# Fitting a nanobody to an HxlR-type domain

How does a binder grip a surface where greasy side chains sit among acids, bases and exposed backbone? It has to cover the nonpolar parts while offering partners to the polar groups it takes away from water. That is the problem for this 116-residue nanobody, whose target is an HTH hxlR-type domain-containing protein from Bacteroidota.

Target sequence: MKNNTNADEQEFTNQDFSDIVENNCPMTNTLKVIGGKWKLLILHAIMSECPARFGELKKKMKDITQTTLTAQLRELERDGILSRKIYAETPPKVEYKLTPLGETLVPVINTIIAWGNTYCKSNL

Starting nanobody: QLQLVESGGGLVQAGGSLRLSCTASGSSGPTGWFRQGPGKEREFVAYINGGDGRTYYADSVKGRFTISRDNAKNTLYLQMNSLKSEDTAVYYCAADGESGSSNLVWGKGTRVTVSS

Predicted structure:
């Protein structure tokens, strides 16, 4: 007797989705910006070494592909969380850093980390 | 040496308008506005991306405030319309630090008081 399977059809309606978006649900807005497998990990890495270079991020995150890392960074830049600066040096230097908007996420991420430590004893 | 100077604050009636300015003395231009109301923590107001000019706003000011830049004057603006008493705060501008620096640079702030 699994109510979840019977509710799947009802969970995904135009009205339900519209209500969530129109209500400006804070969790939905948060997930649009920092949701997914990689973005919180990228932001955590940048918080610990800012500004951050692409190569250093790739080293810290062993399982991410270069293509995926590039896409994730571009989305964070598009959403105003990171800025990317390219310096015309030899070789060219590319740095990522938190924007004024992105800095507002620091306490949020630190709280997530603190909860993770409580849940799992083998933590960072 | 980057320094930020805000101006344009003052006393205004509810429903009124003010325009804040922030001029930078260094090579990095200001890109963001924050505010701190009485007894409250500093909160984000608006940000403008220096490259593509995209703008971002706190929900509390969307539709009423407009951020903009004049790159030639290295000046950041905040046009504040339809002001409310809850907009009363000291407004700070922020800029990215110099190359290699992780710290934001803050101005000293300009006071905005909205009377009902």
């Amino acid at each position: 007797m699994k109510n979840n399977t019977n509710a799947d059809e009802q969970e995904f309606t135009n009205q339900d989705f519209s209500d969530i978006v129109e209500n400006n649900c804070p969790m939905t807005n948060t997930l649009k910006v920092i949701g997914g497998k990689w973005k919180l990990l990228i932001l955590h890495a940048i918080m610990s070494e800012c500004p951050a270079r692409f190569g250093e991020l790739k080293k810290k995150m062993k399982d991410i592909t270069q293509t995926t890392l590039t896409a994730q960074l571009r989305e964070l830049e598009r959403d105003g969380i990171l800025s990317r600066k390219i310096y015309a040096e030899t070789p060219p230097k590319v740095e990522y850093k938190l924007t004024p908007l992105g800095e507002t996420l620091v306490p949020v991420i630190n709280t997530i980390i603190a909860w993770g430590n409580t849940y799992c004893k083998s933590n960072l | 040496q980057l320094q930020l100077v805000e101006s344009g604050g003052g006393l205004v009636q509810a429903g009124g308008s003010l325009r804040l300015s922030c001029t930078a003395s260094g090579s990095s231009g200001p890109t963001g506005w924050f505010r701190q109301g009485p007894g409250k923590e500093r909160e984000f107001v608006a940000y403008i991306n220096g490259g593509d000019g995209r703008t971002y706003y706190a929900d509390s000011v969307k539709g009423r405030f407009t951020i903009s830049r004049d790159n030639a004057k290295n000046t950041l603006y905040l046009q504040m319309n339809s002001l409310k008493s809850e907009d009363t705060a000291v407004y700070y501008c922020a800029a990215d630090g110099e190359s290699g620096s992780s710290n934001l640079v803050w101005g000293k702030g300009t006071r905005v008081t909205v009377s009902s």

All structures and binding outcomes here are computed, not measured. Numbering runs sequentially along each chain, with no antibody scheme. Every change is made in the binder, starting from the best design so far, the incumbent.

## Leu104→Lys

Which way does Leu104→Lys move predicted binding? Sharply downward, so the starting design stays. The leucine rests against target Pro100 and Glu103. Lysine could in principle pair with that glutamate, but the variant finds no reliable pose, suggesting that nonpolar packing matters more here.

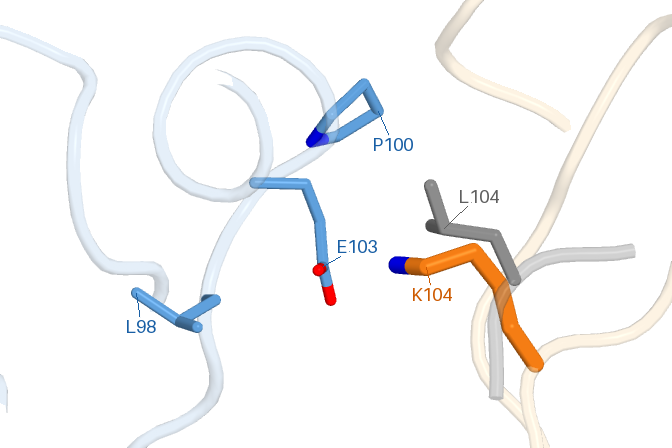
Leu104→Lys beside target Leu98, Pro100 and Glu103, with the old side chain gray, the new one orange and target residues blue. Only one of the repeated predictions is pictured each time, with dashes for its possible hydrogen bonds; the text goes by what most predictions agree on, which may be fewer bonds.

## Arg54→Lys

Does binding survive Arg54→Lys intact? No, it is predicted to weaken, and arginine stays. The arginine lies against target Arg78 and hydrogen-bonds to its backbone, whereas the variant cannot be placed with confidence. Lysine keeps the charge, so arginine's reach or flat guanidinium group may be what counts.

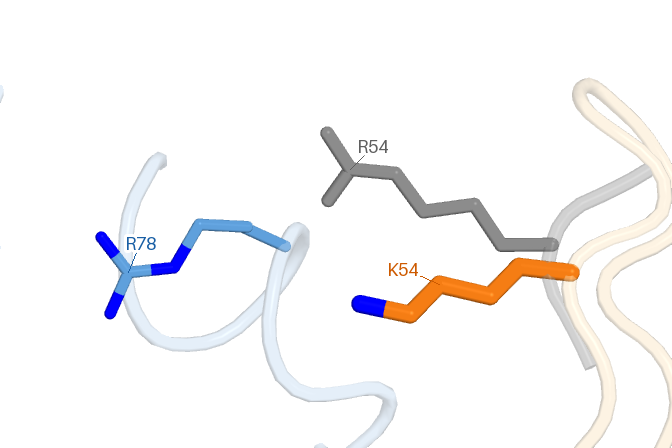
Arg54→Lys beside target Arg78.

## Ser102→Arg

What does Ser102→Arg do to the modelled complex? It strengthens it, and this variant becomes the incumbent. Serine touches only target Cys50. Arginine also reaches Met47, Leu98 and Val106 and forms a salt bridge with Glu103. A long chain with a positive tip plausibly suits this greasy patch bordered by an acid.

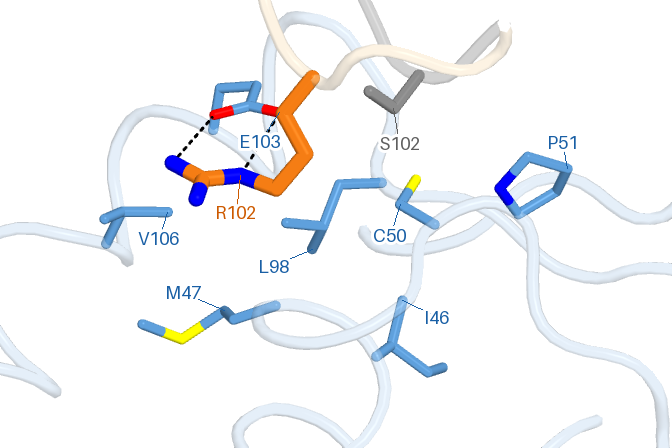
Ser102→Arg among target Met47, Cys50, Leu98, Glu103 and Val106.

## Ser101→Glu and Leu104→Asn

Do Ser101→Glu and Leu104→Asn undermine what the incumbent does well? Yes, severely in the prediction, and the pair is dropped. The serine only grazes target Cys50, while the leucine covers Pro100 and Glu103. No dependable pose remains. Losing the leucine is a plausible cause, though the changes are not separated.

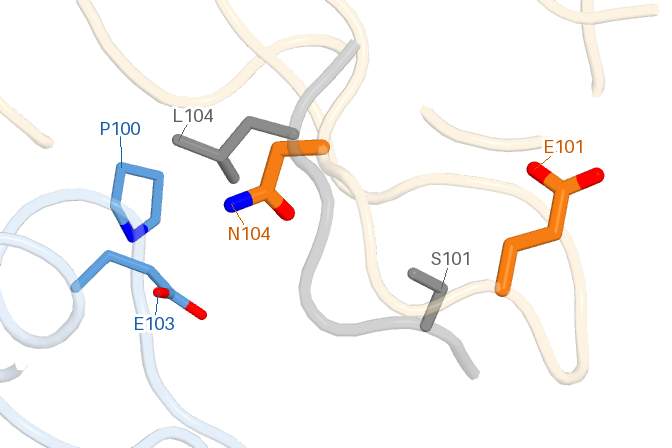
Leu104→Asn and Ser101→Glu, laid onto the earlier design's pose, with target Pro100 and Glu103.

## Tyr47→Asn and Arg54→Tyr

Do Tyr47→Asn and Arg54→Tyr weaken or strengthen the predicted association? They weaken it greatly, and the incumbent stands. Binder Tyr47 spreads across target Gly80, Thr99, Pro100 and Leu101, a lot of surface for a small amide to cover. The arginine that bonds to target Arg78 goes too, and either loss could explain the uncertain placement.

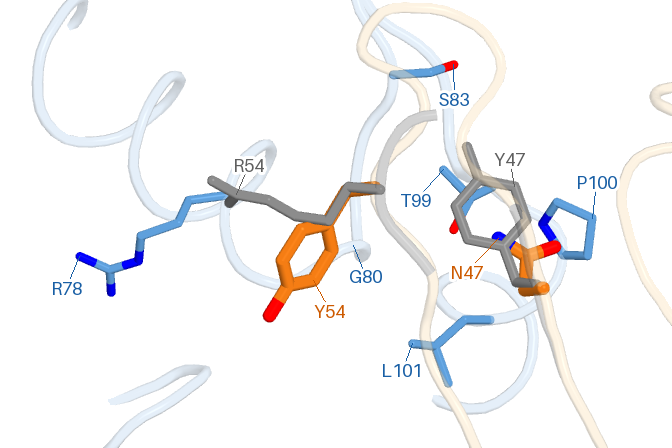
Tyr47→Asn and Arg54→Tyr, overlaid on the earlier pose, near target Arg78, Gly80, Thr99, Pro100 and Leu101.

## Thr31→Val

Is Thr31→Val likely to hurt the interaction? Yes, predicted binding falls, and threonine stays. Replacing its hydroxyl with a methyl turns a glancing touch on target Pro100 into real packing. That looks favorable, so the contacts do not explain the result.

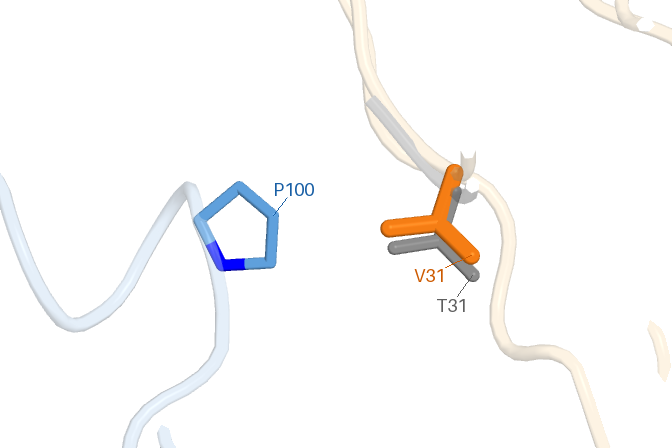
Thr31→Val beside target Pro100.

## Arg54→Ser and Arg102→Ser

In which direction do Arg54→Ser and Arg102→Ser shift computed binding? Far downward, and neither is kept. Serine is probably too short to reach the backbone of target Arg78, and it cannot replace the salt bridge to target Glu103. The variant has no convincing docked arrangement.

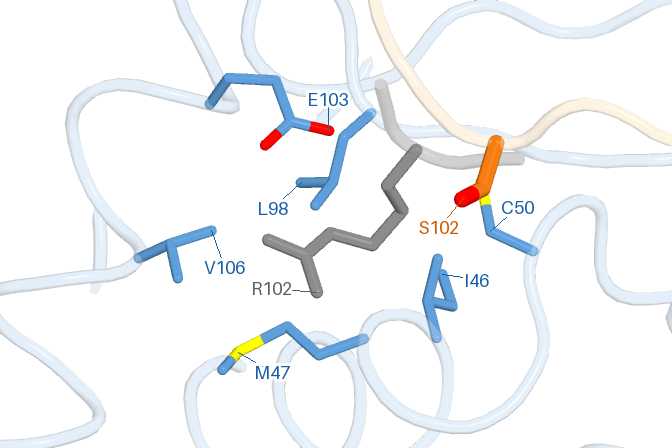
Arg102→Ser, overlaid on the earlier pose, with target Met47, Cys50, Leu98, Glu103 and Val106.

## Arg54→Tyr and Tyr56→Trp

Does binding come through Arg54→Tyr and Tyr56→Trp intact? No, it is predicted to be much weaker, so the incumbent holds. Binder Arg54 bonds to the backbone of target Arg78, and binder Tyr56 to that of both Arg78 and Gly80. The replacements reposition those hydrogen-bond donors, perhaps explaining why no clear pose emerges.

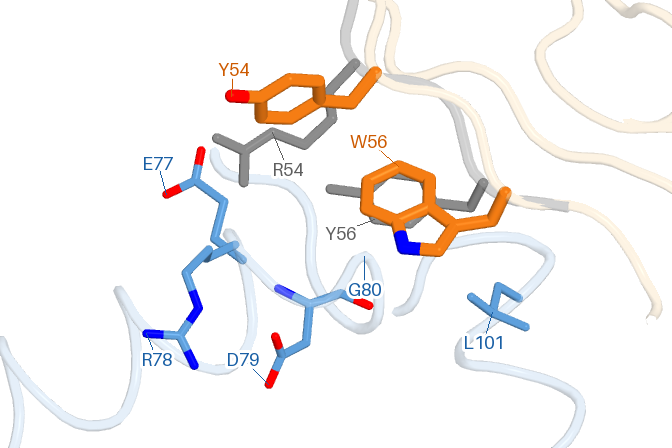
Tyr56→Trp and Arg54→Tyr near target Arg78, Asp79, Gly80 and Leu101.

## Ser28→Thr and Arg102→Ser

What do Ser28→Thr and Arg102→Ser do to the complex's expected strength? They cut it sharply and are discarded. Binder Ser28 has no steady contact, whereas removing Arg102 gives up its packing and its bridge to target Glu103. That makes the arginine the likelier, though unproven, reason the pose becomes unreliable.

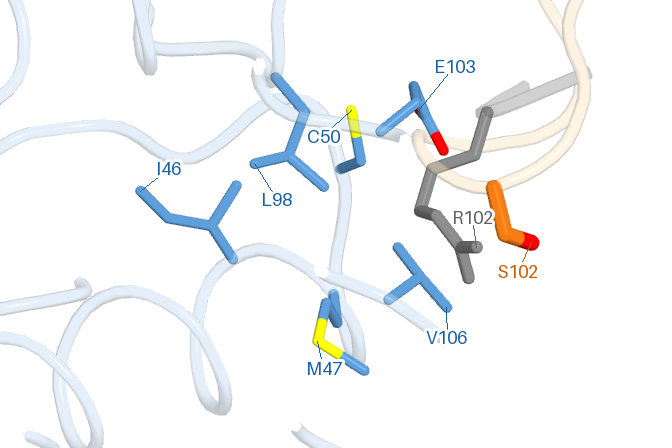
Arg102→Ser among target Met47, Cys50, Leu98, Glu103 and Val106.

## Tyr56→Glu and Arg102→Asp

Do Tyr56→Glu and Arg102→Asp undercut the incumbent? Yes, predicted binding drops steeply, and both are rejected. One acid replaces a ring lying against target Asp79, and the other replaces the partner of target Glu103. Charge repulsion is a reasonable inference, but there is no trustworthy pose to check it against.

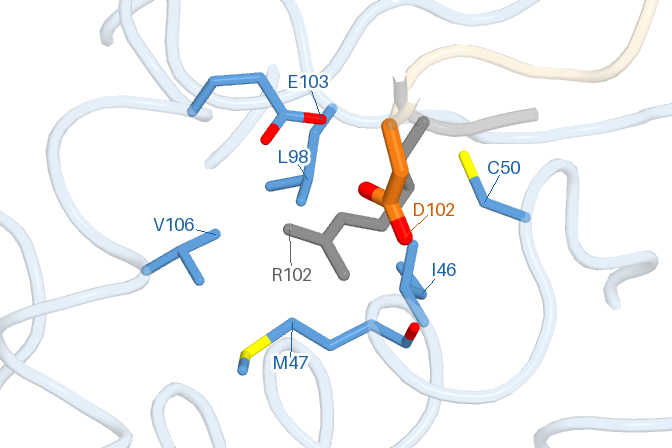
Arg102→Asp, overlaid on the earlier pose, with target Met47, Cys50, Leu98, Glu103 and Val106.

## Thr31→Ser and Asp96→Glu

Do Thr31→Ser and Asp96→Glu loosen or tighten the modelled association? They tighten it, and both join the incumbent. Binder position 31 still just brushes target Pro100. At 96, aspartate leans on target Lys97, while glutamate hydrogen-bonds to Ser83 and lies against Thr99 and Pro100. Its extra methylene may supply useful reach, though the serine could also contribute.

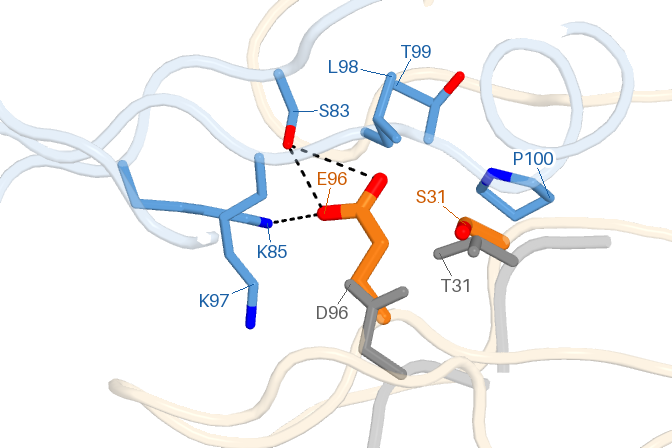
Asp96→Glu and Thr31→Ser near target Ser83, Lys85, Lys97, Thr99 and Pro100.

## Ser31→Arg and Leu104→Phe

Should we expect Ser31→Arg and Leu104→Phe to hurt the interaction? Yes, the predicted loss is large, and neither is adopted. Both add bulk near target Pro100, which the serine skims and the leucine covers. Crowding may be why the variant has no well-defined placement.

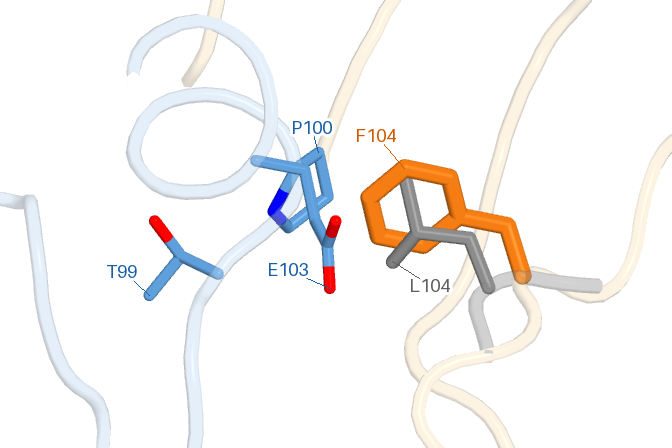
Leu104→Phe beside target Thr99, Pro100 and Glu103.

## Asn49→Ser and Gly97→Ala

Where do Asn49→Ser and Gly97→Ala take predicted binding? A long way down, leaving the incumbent in place. Binder position 49 has no steady target contact either way, and 97 keeps its backbone hydrogen bond to target Lys97. The contacts offer no explanation, although alanine does allow fewer loop shapes than glycine.

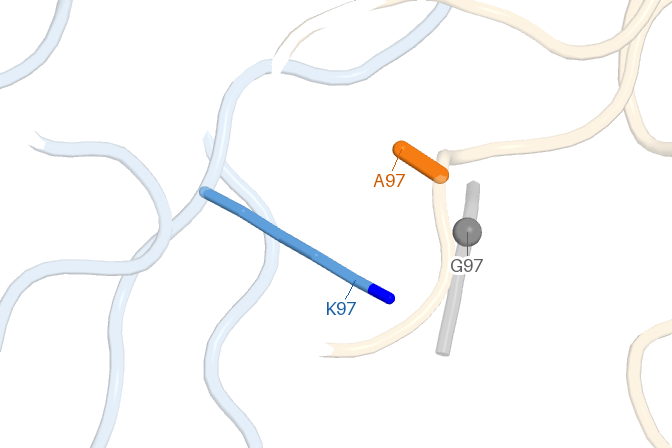
Gly97→Ala beside target Lys97.

## Gly50→Glu and Ser101→Glu

Does binding survive Gly50→Glu and Ser101→Glu? Yes, and it is predicted to improve, making this the incumbent. Binder Glu50 forms a salt bridge with target Lys85, where glycine had no steady contact. Binder Glu101 trades serine's faint contacts for a backbone hydrogen bond to target Lys97. Elsewhere, binder Phe44 gains packing against target Pro100 and Thr104, and binder Glu96 against target Lys85.

Neither change can take sole credit. Still, Glu101 is tolerated here, which casts further suspicion on Leu104→Asn in their earlier pairing.

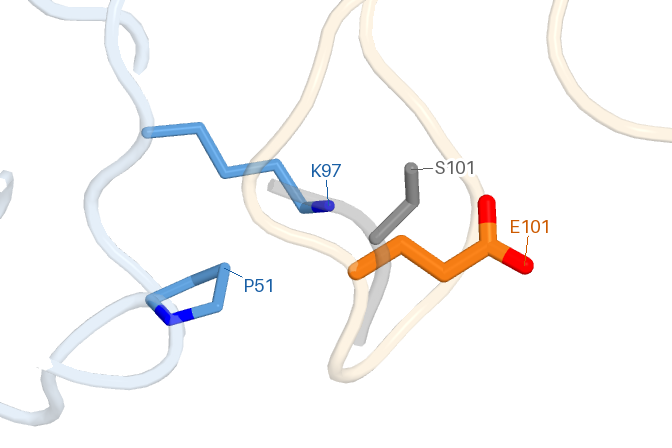
Ser101→Glu near target Pro51 and Lys97.

## Tyr47→Glu

How does Tyr47→Glu affect the computed strength of the complex? It lowers it greatly, and tyrosine stays. A ring covering target Gly80, Thr99, Pro100 and Leu101 gives way to a charge, and no credible pose remains. Burying a carboxylate against these uncharged residues is probably costly.

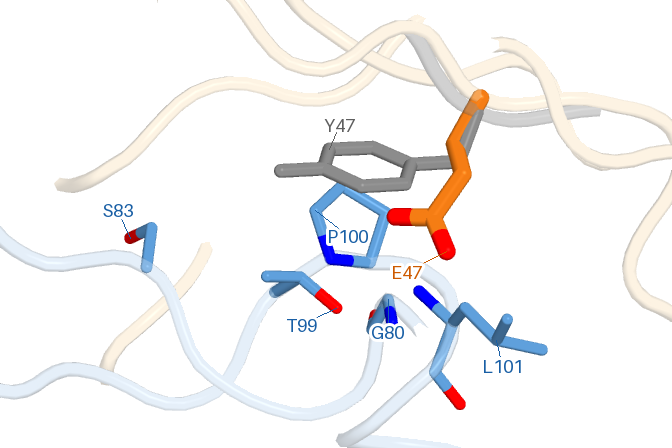
Tyr47→Glu, overlaid on the earlier pose, with target Gly80, Thr99, Pro100 and Leu101.

## Gly100→Ala and Arg102→Trp

Do Gly100→Ala and Arg102→Trp undermine the incumbent's predicted grip? Yes, badly, and both are dropped. In the current incumbent, Arg102 only hydrogen-bonds to the backbone of target Met47. Tryptophan keeps that bond and packs across the surrounding patch. But alanine loses glycine's backbone bond to target Glu95, while binder Phe44 loses its packing and binder Glu50 its salt bridge. The local gain apparently cannot repay these wider losses.

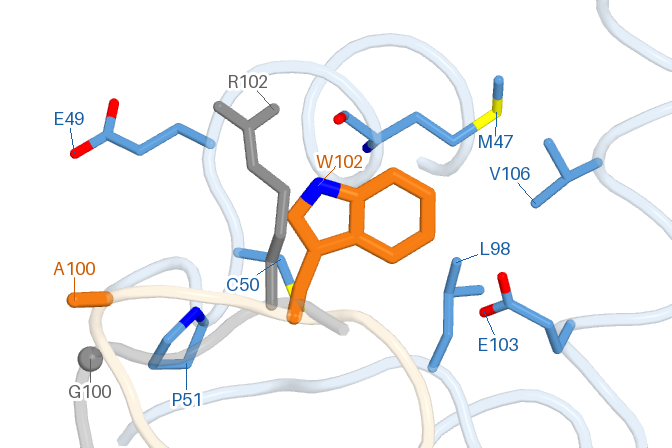
Arg102→Trp and Gly100→Ala near target Met47, Cys50, Leu98, Glu103 and Val106.

## Asn103→His

Does Asn103→His weaken or strengthen the association? Neither, to any notable degree in the prediction, so asparagine stays. Neither side chain steadily touches the target. Binder Phe34 loses contact with target Thr104, apparently at little cost.

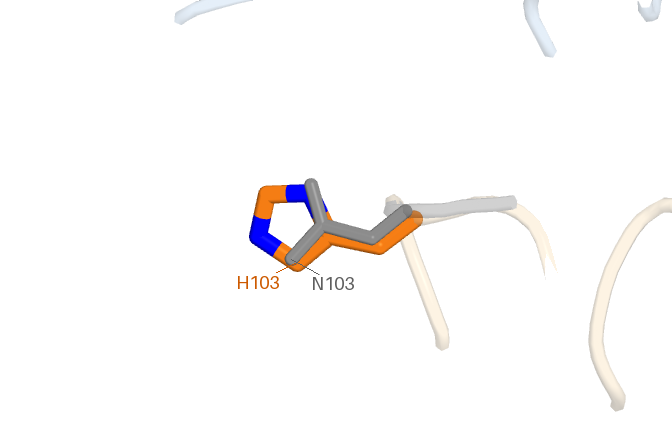
Asn103→His, with no target residue close enough to draw.

## Tyr47→Phe and Leu104→Phe

Are Tyr47→Phe and Leu104→Phe likely to harm the interaction? Yes, predicted binding is far poorer, and the incumbent remains. Binder Phe47 lacks tyrosine's contact with target Leu101. Binder Phe104 adds one with target Thr99, but binder Glu96 loses its packing against target Lys85 and Thr99. The bulkier residue at 104 may disturb its neighbors, though the missing hydroxyl at 47 could matter too.

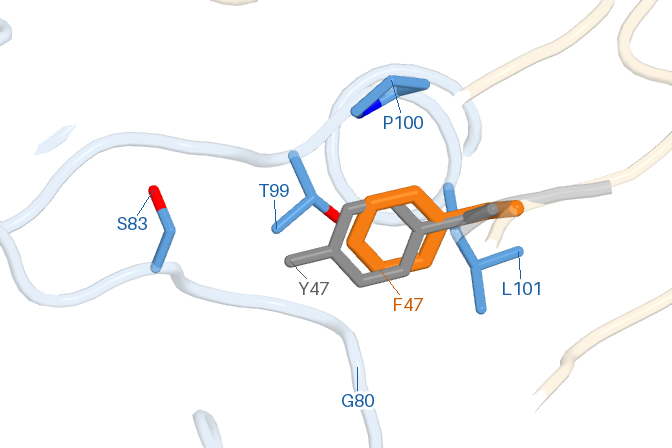
Tyr47→Phe beside target Gly80, Thr99, Pro100 and Leu101.

## The resulting design

The best design carries Thr31→Ser, Gly50→Glu, Asp96→Glu, Ser101→Glu and Ser102→Arg. It is predicted to bind far better than the start, with moderate confidence in the modelled interface.

Final sequence: QLQLVESGGGLVQAGGSLRLSCTASGSSGPSGWFRQGPGKEREFVAYINEGDGRTYYADSVKGRFTISRDNAKNTLYLQMNSLKSEDTAVYYCAAEGESGERNLVWGKGTRVTVSS

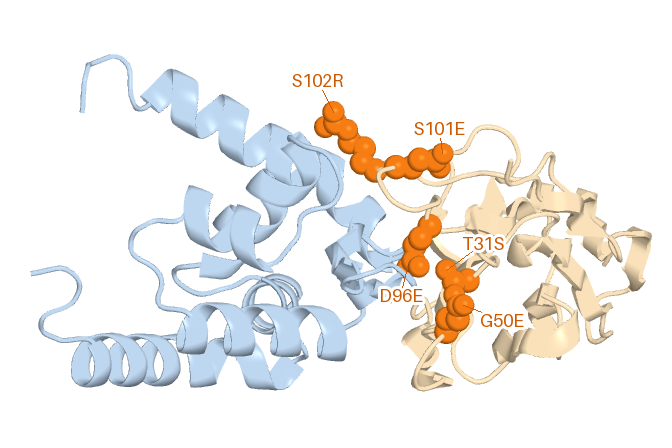
The final complex, with the target pale blue, the binder pale orange and side chains that differ from the start as orange spheres.

## What this target wants

The predictions favor an uncharged, well-fitted cover over target Pro100 and its neighbors, supplied by binder Phe34, Phe44, Tyr47 and Leu104. Beside it, binder Arg54 and Tyr56 offer hydrogen bonds to the target backbone around Arg78, where even lysine is an inadequate substitute for arginine.

Around that center, they favor long side chains with complementary charges: binder Glu50 and Glu96 both pair with target Lys85. Arginine is preferred to serine at binder position 102, although its salt bridge and packing do not persist in the final model, leaving a hydrogen bond to target Met47. The binder loop from Glu98 to Glu101 uses its own backbone to hold target Tyr87, Glu95 and Lys97.

The clearest thing to avoid is burying a charge in the central cover, as with glutamate at binder position 47 or lysine at 104. Extra bulk at 31 or 104, acids at 56 or 102, and alanine at 97 or 100 also look unfavorable, though that evidence comes from paired changes. An added contact is no guarantee of better predicted binding, so judge it alongside what happens across the rest of the interface.